# Mutating a nanobody against the phage regulator AlpA

The starting design is a 123-residue nanobody, and the model cannot place it on its target with any confidence. That target is AlpA, a phage transcriptional regulator from Desulfovibrio, or possibly one domain of it.

Target: MTTHEIMAIPPAIPLEGFVRTKQVLQMFPIGRTTLWRKIRAGKFPKPRKLGPKTSVWDVAELRALKDSIMREDGNEQF

Starting design: QVQLQESGGGLVQAGSSLRLACAATGSDFLITRMGWYRQAPGKQRGMVAIISLFGGPRYADSVKGRFTISRDNAKNTVYLQMNSLKPEDTATYYCHARMLIYYSGGPKFEDYWGQGTQVTVSS

This is the structural model for those sequences.
């Protein structure tokens, strides 16, 4: 119901520690289904399981991957 | 095997607008950069606009303020909105995608090109 809708701003991504799926998708805007397909294919860092329904990622690992992508984005050689 | 499907080219009058689209299909690879390059007869292929998975569009000086690149990451599709078209914008426009191949030895990047779509702007 629109009148009861709370503005849901995802938590800021911490500089260190762990993040959950929602924050991963905030960092890598690729869609939830795509994320899990990539993980199963070994094409994205796997989460750590803290419980049956709790998957977390080391944010430093994700930032290192993003930095690698951003560095390559500046490469104009083909 | 990634395939790039371009659409939206055509013949228009100067001052008109045109919207190009390029959809990437066929692979589980992560596409990290998409963009548009163009080549007019007798000239080298040059960058028109590029955009990262994370945003941050970049433009050639000749199109700044007239062209807008955008990207739908869920659809792996890049768009080029071309406004205030000029005869000098006449060219074959090529879609480009850069993708991350994440393997046991670390990340590797590969580039893919579309077949091109013709844009012709008459005076």
């Amino acid at each position: 119901m629109t009148t009861h809708e709370i503005m849901a701003i995802p938590p800021a991504i911490p500089l260190e520690g762990f993040v959950r799926t929602k924050q991963v998708l905030q960092m890598f805007p690729i869609g939830r289904t795509t994320l899990w397909r990539k993980i199963r294919a070994g094409k994205f860092p796997k989460p750590r399981k803290l419980g049956p329904k709790t998957s977390v990622w080391d944010v430093a690992e994700l930032r290192a991957l993003k930095d690698s992508i951003m560095r390559e984005d500046g490469n104009e050689q083909f | 095997q990634v395939q790039l499907q371009e659409s939206g080219g055509g013949l228009v009058q100067a001052g008109s607008s045109l919207r190009l689209a390029c959809a990437a299909t066929g692979s589980d690879f992560l596409i990290t950069r998409m963009g548009w390059y163009r080549q007019a007869p007798g000239k080298q292929r040059g960058m028109v606009a590029i955009i990262s998975l994370f945003g941050g569009p970049r433009y050639a000086d000749s199109v700044k303020g007239r062209f807008t690149i955008s990207r739908d990451n869920a659809k792996n599709t890049v768009y080029l909105q071309m406004n205030s078209l000029k005869p000098e914008d006449t060219a074959t426009y090529y879609c480009h995608a850069r993708m991350l191949i994440y393997y046991s030895g670390g990340p590797k990047f590969e580039d893919y090109w579309g077949q091109g779509t013709q844009v012709t702007v008459s005076s």

Every structure and binding verdict here is computed from a modelled interface, not measured. Numbering runs sequentially along each chain, with no antibody scheme, and residues are the nanobody's unless marked as the target's. Each candidate is built on, and compared with, the best design so far, called the reference.

## R33S

Q: What happens when R33, a long, charged CDR1 residue with no dependable contacts to inspect, shrinks to serine?

A: The candidate scores below the reference. Its placement is also uncertain, so contacts offer no explanation.

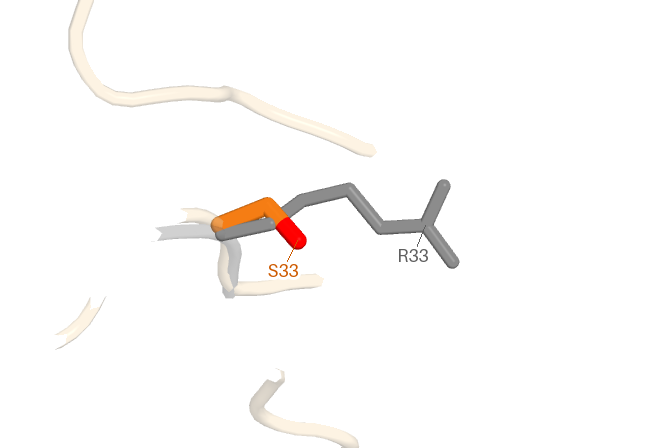
R33S, with no target residue near enough to draw; close-ups show old side chains in gray, new ones in orange and target residues in blue. Here and below, any dashes link polar atoms that lie close in one sampled model; the text follows the consensus of the predictions, so the two can differ.

## F109H

Q: In CDR3, F109 has no known partner at this stage. How does a more polar ring, histidine, fare?

A: The mutation is predicted to be harmful, and the binding geometry stays unresolved.

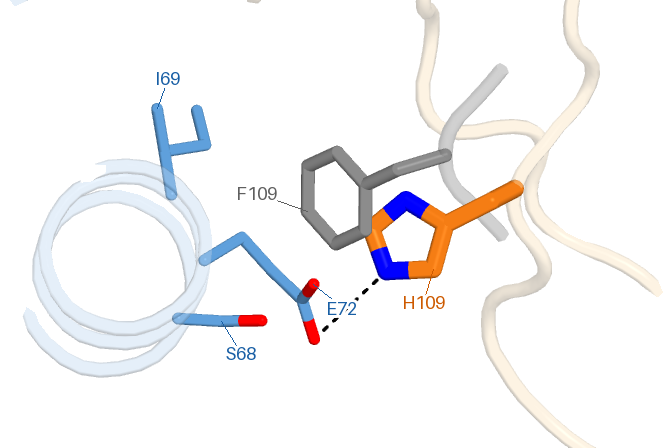
F109H with target S68, I69 and E72.

## D28R, L30F, L53M and P107V

Q: These reverse a charge and add a ring in CDR1, put methionine in CDR2 and remove a CDR3 proline. What is their joint effect?

A: By the model, this candidate is less likely to bind. With no reliable pose before or after, no single mutation can be blamed.

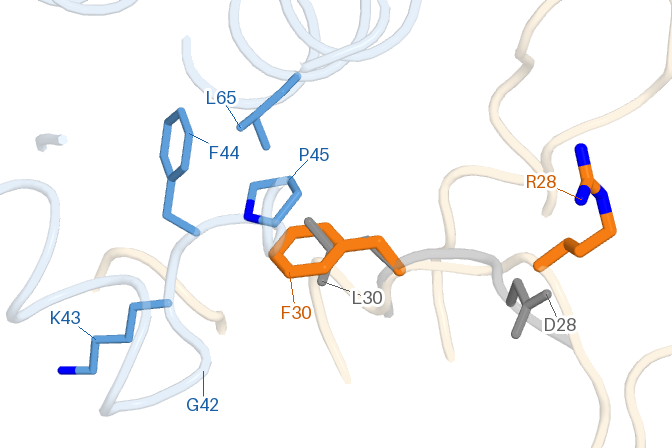
L30F and D28R with target G42, K43, F44, P45 and L65.

## R33L

Q: What if R33 becomes hydrophobic leucine?

A: Predicted binding diminishes, again without a trustworthy pose. Since serine also loses, arginine's charge or reach may matter.

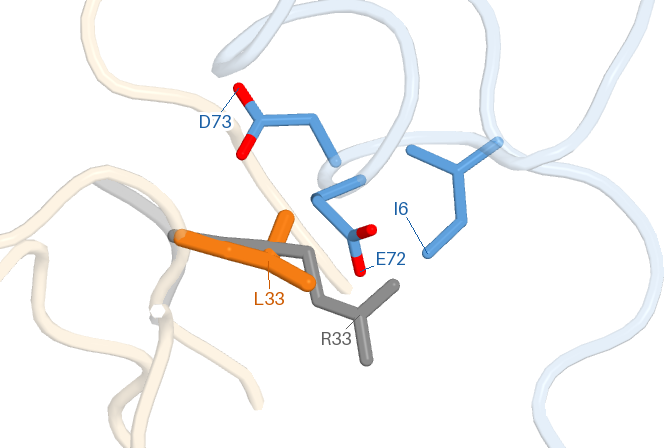
R33L with target I6, E72 and D73.

## S27V, H96N, Y102W and F109M

Q: CDR1 gains a valine, while CDR3 swaps rings for asparagine, tryptophan and methionine. How does the set compare?

A: It scores below the starting design, which remains the reference. Neither is placed well enough to say why.

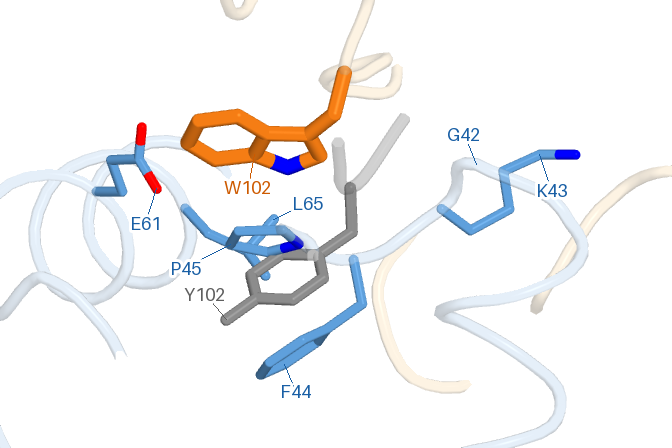
Y102W with target G42, K43, F44, P45, E61 and L65.

## G105P

Q: G105 is a flexible point in CDR3, with no established contacts. What does rigid proline do there?

A: The modelled interface improves greatly, and this becomes the reference. The nanobody now has a credible pose, although P105 makes no consistent target contact. Proline probably restricts the loop to a shape that presents its neighbors well.

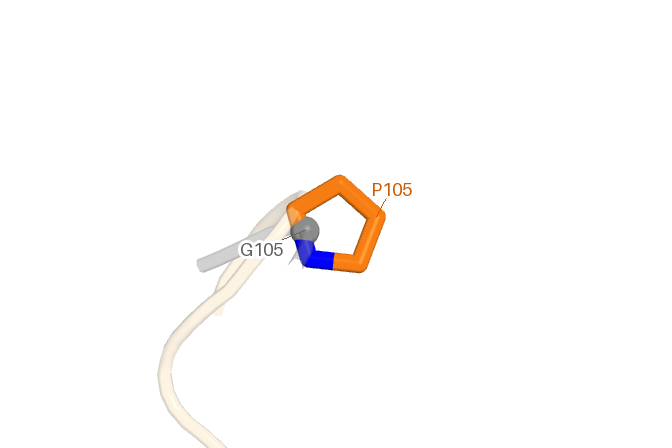
G105P, with no target residue near enough to draw.

## L100R

Q: L100 in CDR3 grazes target K43 and L65. How does arginine fare in its place?

A: It is predicted to be very harmful, and the pose becomes uncertain again. A long cation may be ill suited to a spot between a lysine and a hydrophobic side chain.

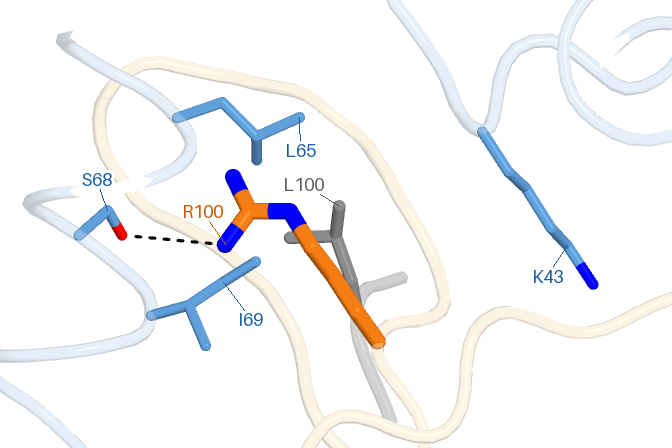
L100R with target K43, L65, S68 and I69.

## R98W, Y103Q, P107D and F109V

Q: All sit in CDR3. R98 rests on target E72 and hydrogen-bonds to the backbone there and at target N75. Y103 lies across target G42 through P45, P107 brushes target S68, and F109 covers target I69 and E72. What follows from replacing them together?

A: The candidate scores far below the reference and has no dependable pose. Giving up aromatic packing along with arginine's hydrogen bonds is a plausible cause, but the individual costs cannot be separated.

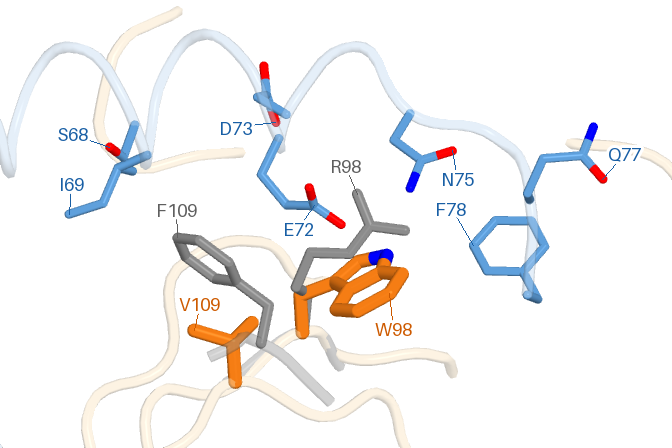
R98W and F109V with target S68, I69, E72, D73, N75, Q77 and F78.

## F29D

Q: The backbone of F29 in CDR1 hydrogen-bonds to target K38. What does a small acid do here?

A: It is predicted to boost binding, and joins G105P in the reference. D29 lies against target K43 and forms a salt bridge with it, while D28 loses its packing and salt bridge with target R37. An acid seems to suit this lysine-bearing surface well enough to cover that loss.

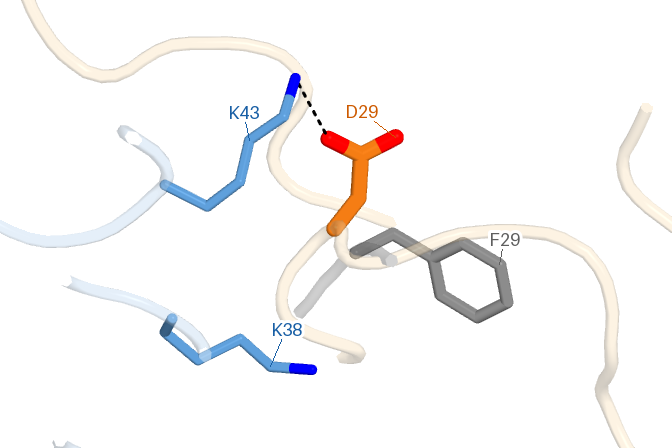
F29D with target K38 and K43.

## S52D

Q: S52 in CDR2 hydrogen-bonds to target D73. How does aspartate compare?

A: The modelled interface deteriorates sharply. D52 presses against target D73, so repulsion between like charges probably replaces a useful bond. Elsewhere, F109 gains contact with target S68, but framework Y37 loses its hydrogen bond to target E76.

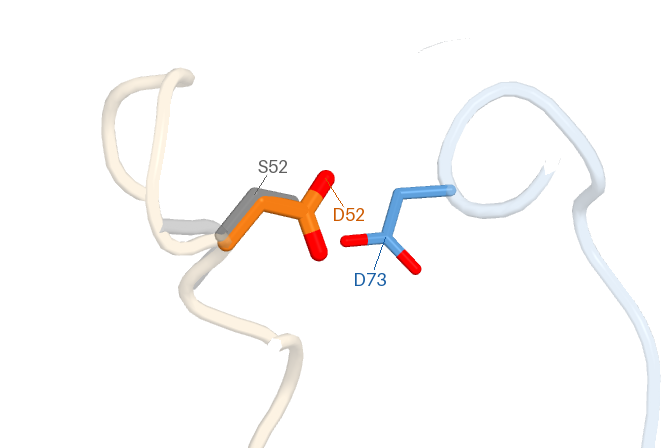
S52D with target D73.

## F54P

Q: F54 in CDR2 nestles among target F28, P29, K66, I69 and M70. What happens with proline?

A: The model finds binding much less likely and no longer settles on a pose. Proline cannot fill this largely hydrophobic patch as a phenyl ring does, and it may also distort the loop.

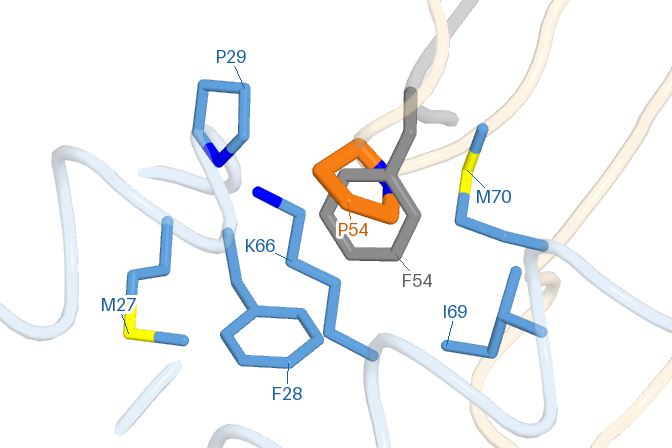
F54P with target M27, F28, P29, K66, I69 and M70.

## G55R, G56S, Y103F and G106S

Q: G55 and G56 in CDR2 and G106 in CDR3 make no lasting target contact. Y103 touches target K43, F44, P45 and L65, and hydrogen-bonds to the backbone of target F44. How does this combination do?

A: It scores above the reference, and all four mutations carry forward. R55 forms a salt bridge with target D73 and a hydrogen bond to the backbone of target M70. F103 still covers target K43 through P45, but gives up the hydrogen bond and the contact with target L65. Neither serine engages the target. The arginine is a plausible contributor, though it is never tested alone.

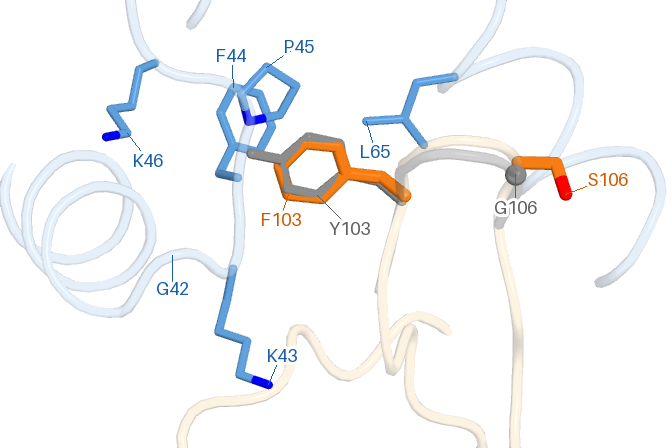
Y103F and G106S with target G42, K43, F44, P45, K46 and L65.

## L30K

Q: L30 in CDR1 lightly touches target I30, K38 and I69. What does lysine bring?

A: Predicted binding falls steeply. K30 lies against the likewise positive target K43, while D29 loses its packing on that lysine and D28 loses its hold on target K38 and A41. Repulsion probably unsettles CDR1, and new contacts from D29, R33 and F109 do not compensate.

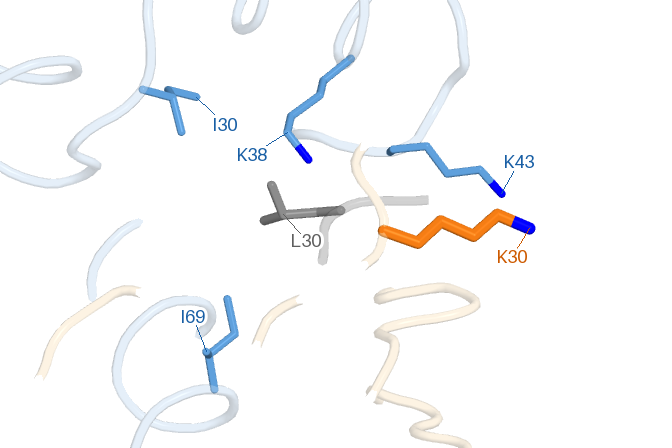
L30K with target I30, K38, K43 and I69.

## L30I, I50Q, F54Y and F103G

Q: L30 makes only light contacts, and I50 in CDR2 just reaches target E76. F54 fills its hydrophobic patch, and F103 covers target K43 through P45. What do these swaps add up to?

A: Together they are predicted to be harmful. The nanobody's I30 meets the target's I30, and Q50 hydrogen-bonds to target E76. Y54 bonds to the backbone of target M27 but leaves target F28 and P29, and G103 has only a backbone hydrogen bond with target K43. The CDR1 aspartates trade their contacts with target A41 and K43 for salt bridges with target R37 and K38. Lost ring packing may outweigh the new polar bonds, though no mutation is isolated.

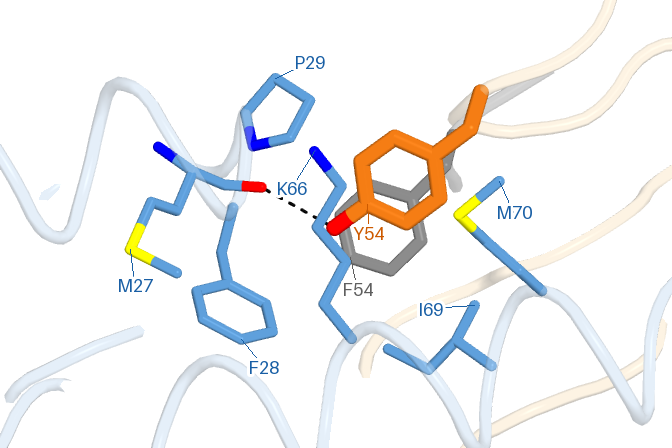
F54Y with target M27, F28, P29, K66, I69 and M70.

## S52G, R98K, F103Y and S104G

Q: S52 hydrogen-bonds to target D73, and R98 to the target backbone at E72 and N75. F103 sits on target K43 through P45, while S104 in CDR3 has no regular partner. How are these modest substitutions received?

A: The modelled interface deteriorates markedly. G52 only skims target D73, and K98 trades the backbone bonds for a salt bridge with target E72. Y103 regains target L65, and G104 stays out of contact. R33, R45 and R55 add contacts, but Y37, L53 and H96 lose theirs with target E76, P29 and F78, respectively. The missing hydrogen bonds may be responsible, but the blame cannot be apportioned.

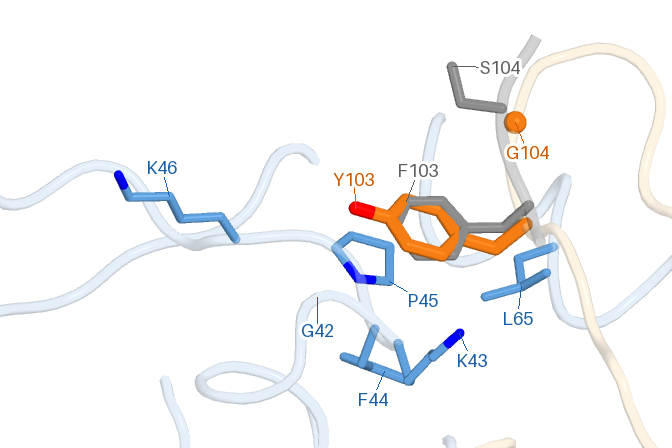
F103Y and S104G with target G42, K43, F44, P45, K46 and L65.

## L100F

Q: L100 now brushes only target L65. What does a larger hydrophobic side chain do?

A: The candidate scores well below the reference. F100 packs against target L65 and I69, and D28, L30 and R33 gain contacts. However, R98 loses its bonds to the target backbone at E72 and N75, and Y37 its bond to target E76. Arginine also loses here, which suggests that extra bulk displaces more valuable interactions.

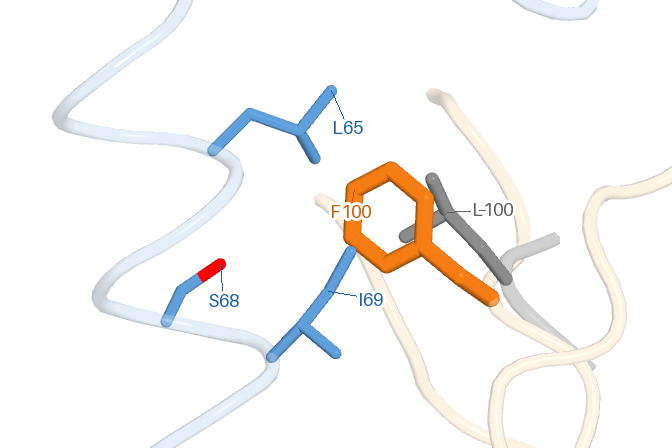
L100F with target L65, S68 and I69.

## The best design

The best design carries F29D, G55R, G56S, Y103F, G105P and G106S. It scores far above the start, with a confidently modelled interface.

Final design: QVQLQESGGGLVQAGSSLRLACAATGSDDLITRMGWYRQAPGKQRGMVAIISLFRSPRYADSVKGRFTISRDNAKNTVYLQMNSLKPEDTATYYCHARMLIYFSPSPKFEDYWGQGTQVTVSS

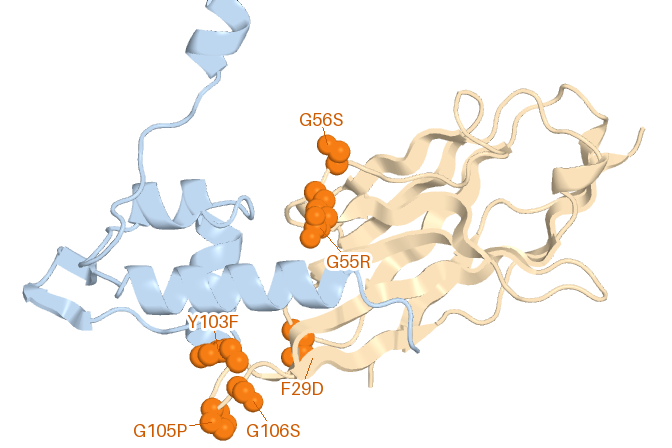
The final complex, with the target in pale blue, the nanobody in pale orange and side chains that differ from the start as orange spheres.

## What this target wants

The predictions favor hydrophobic rings on the target's nonpolar surfaces. F54 sits among target F28, P29, I69 and M70, with L53 alongside. F103 covers target K43 through P45, and F109 lies on target I69 and E72. Y37, H96, D111 and W113 gather around target F78.

They also favor complementary charge and well-placed hydrogen bonds. D29 pairs with target K43. On the acidic side, R55 and R58 pair with target D73 and R33 with target E76. Neutral S52 and Y37 hydrogen-bond to those same acids, and R98 grips the target backbone at E72 and N75. Proline at 105 is favored too, apparently for the shape it gives CDR3.

The changes to avoid, by the model, are an acid at 52, lysine at 30, proline at 54 and side chains bulkier than leucine at 100. A new contact looks like a poor bargain when it costs the ring packing or hydrogen bonds already in place.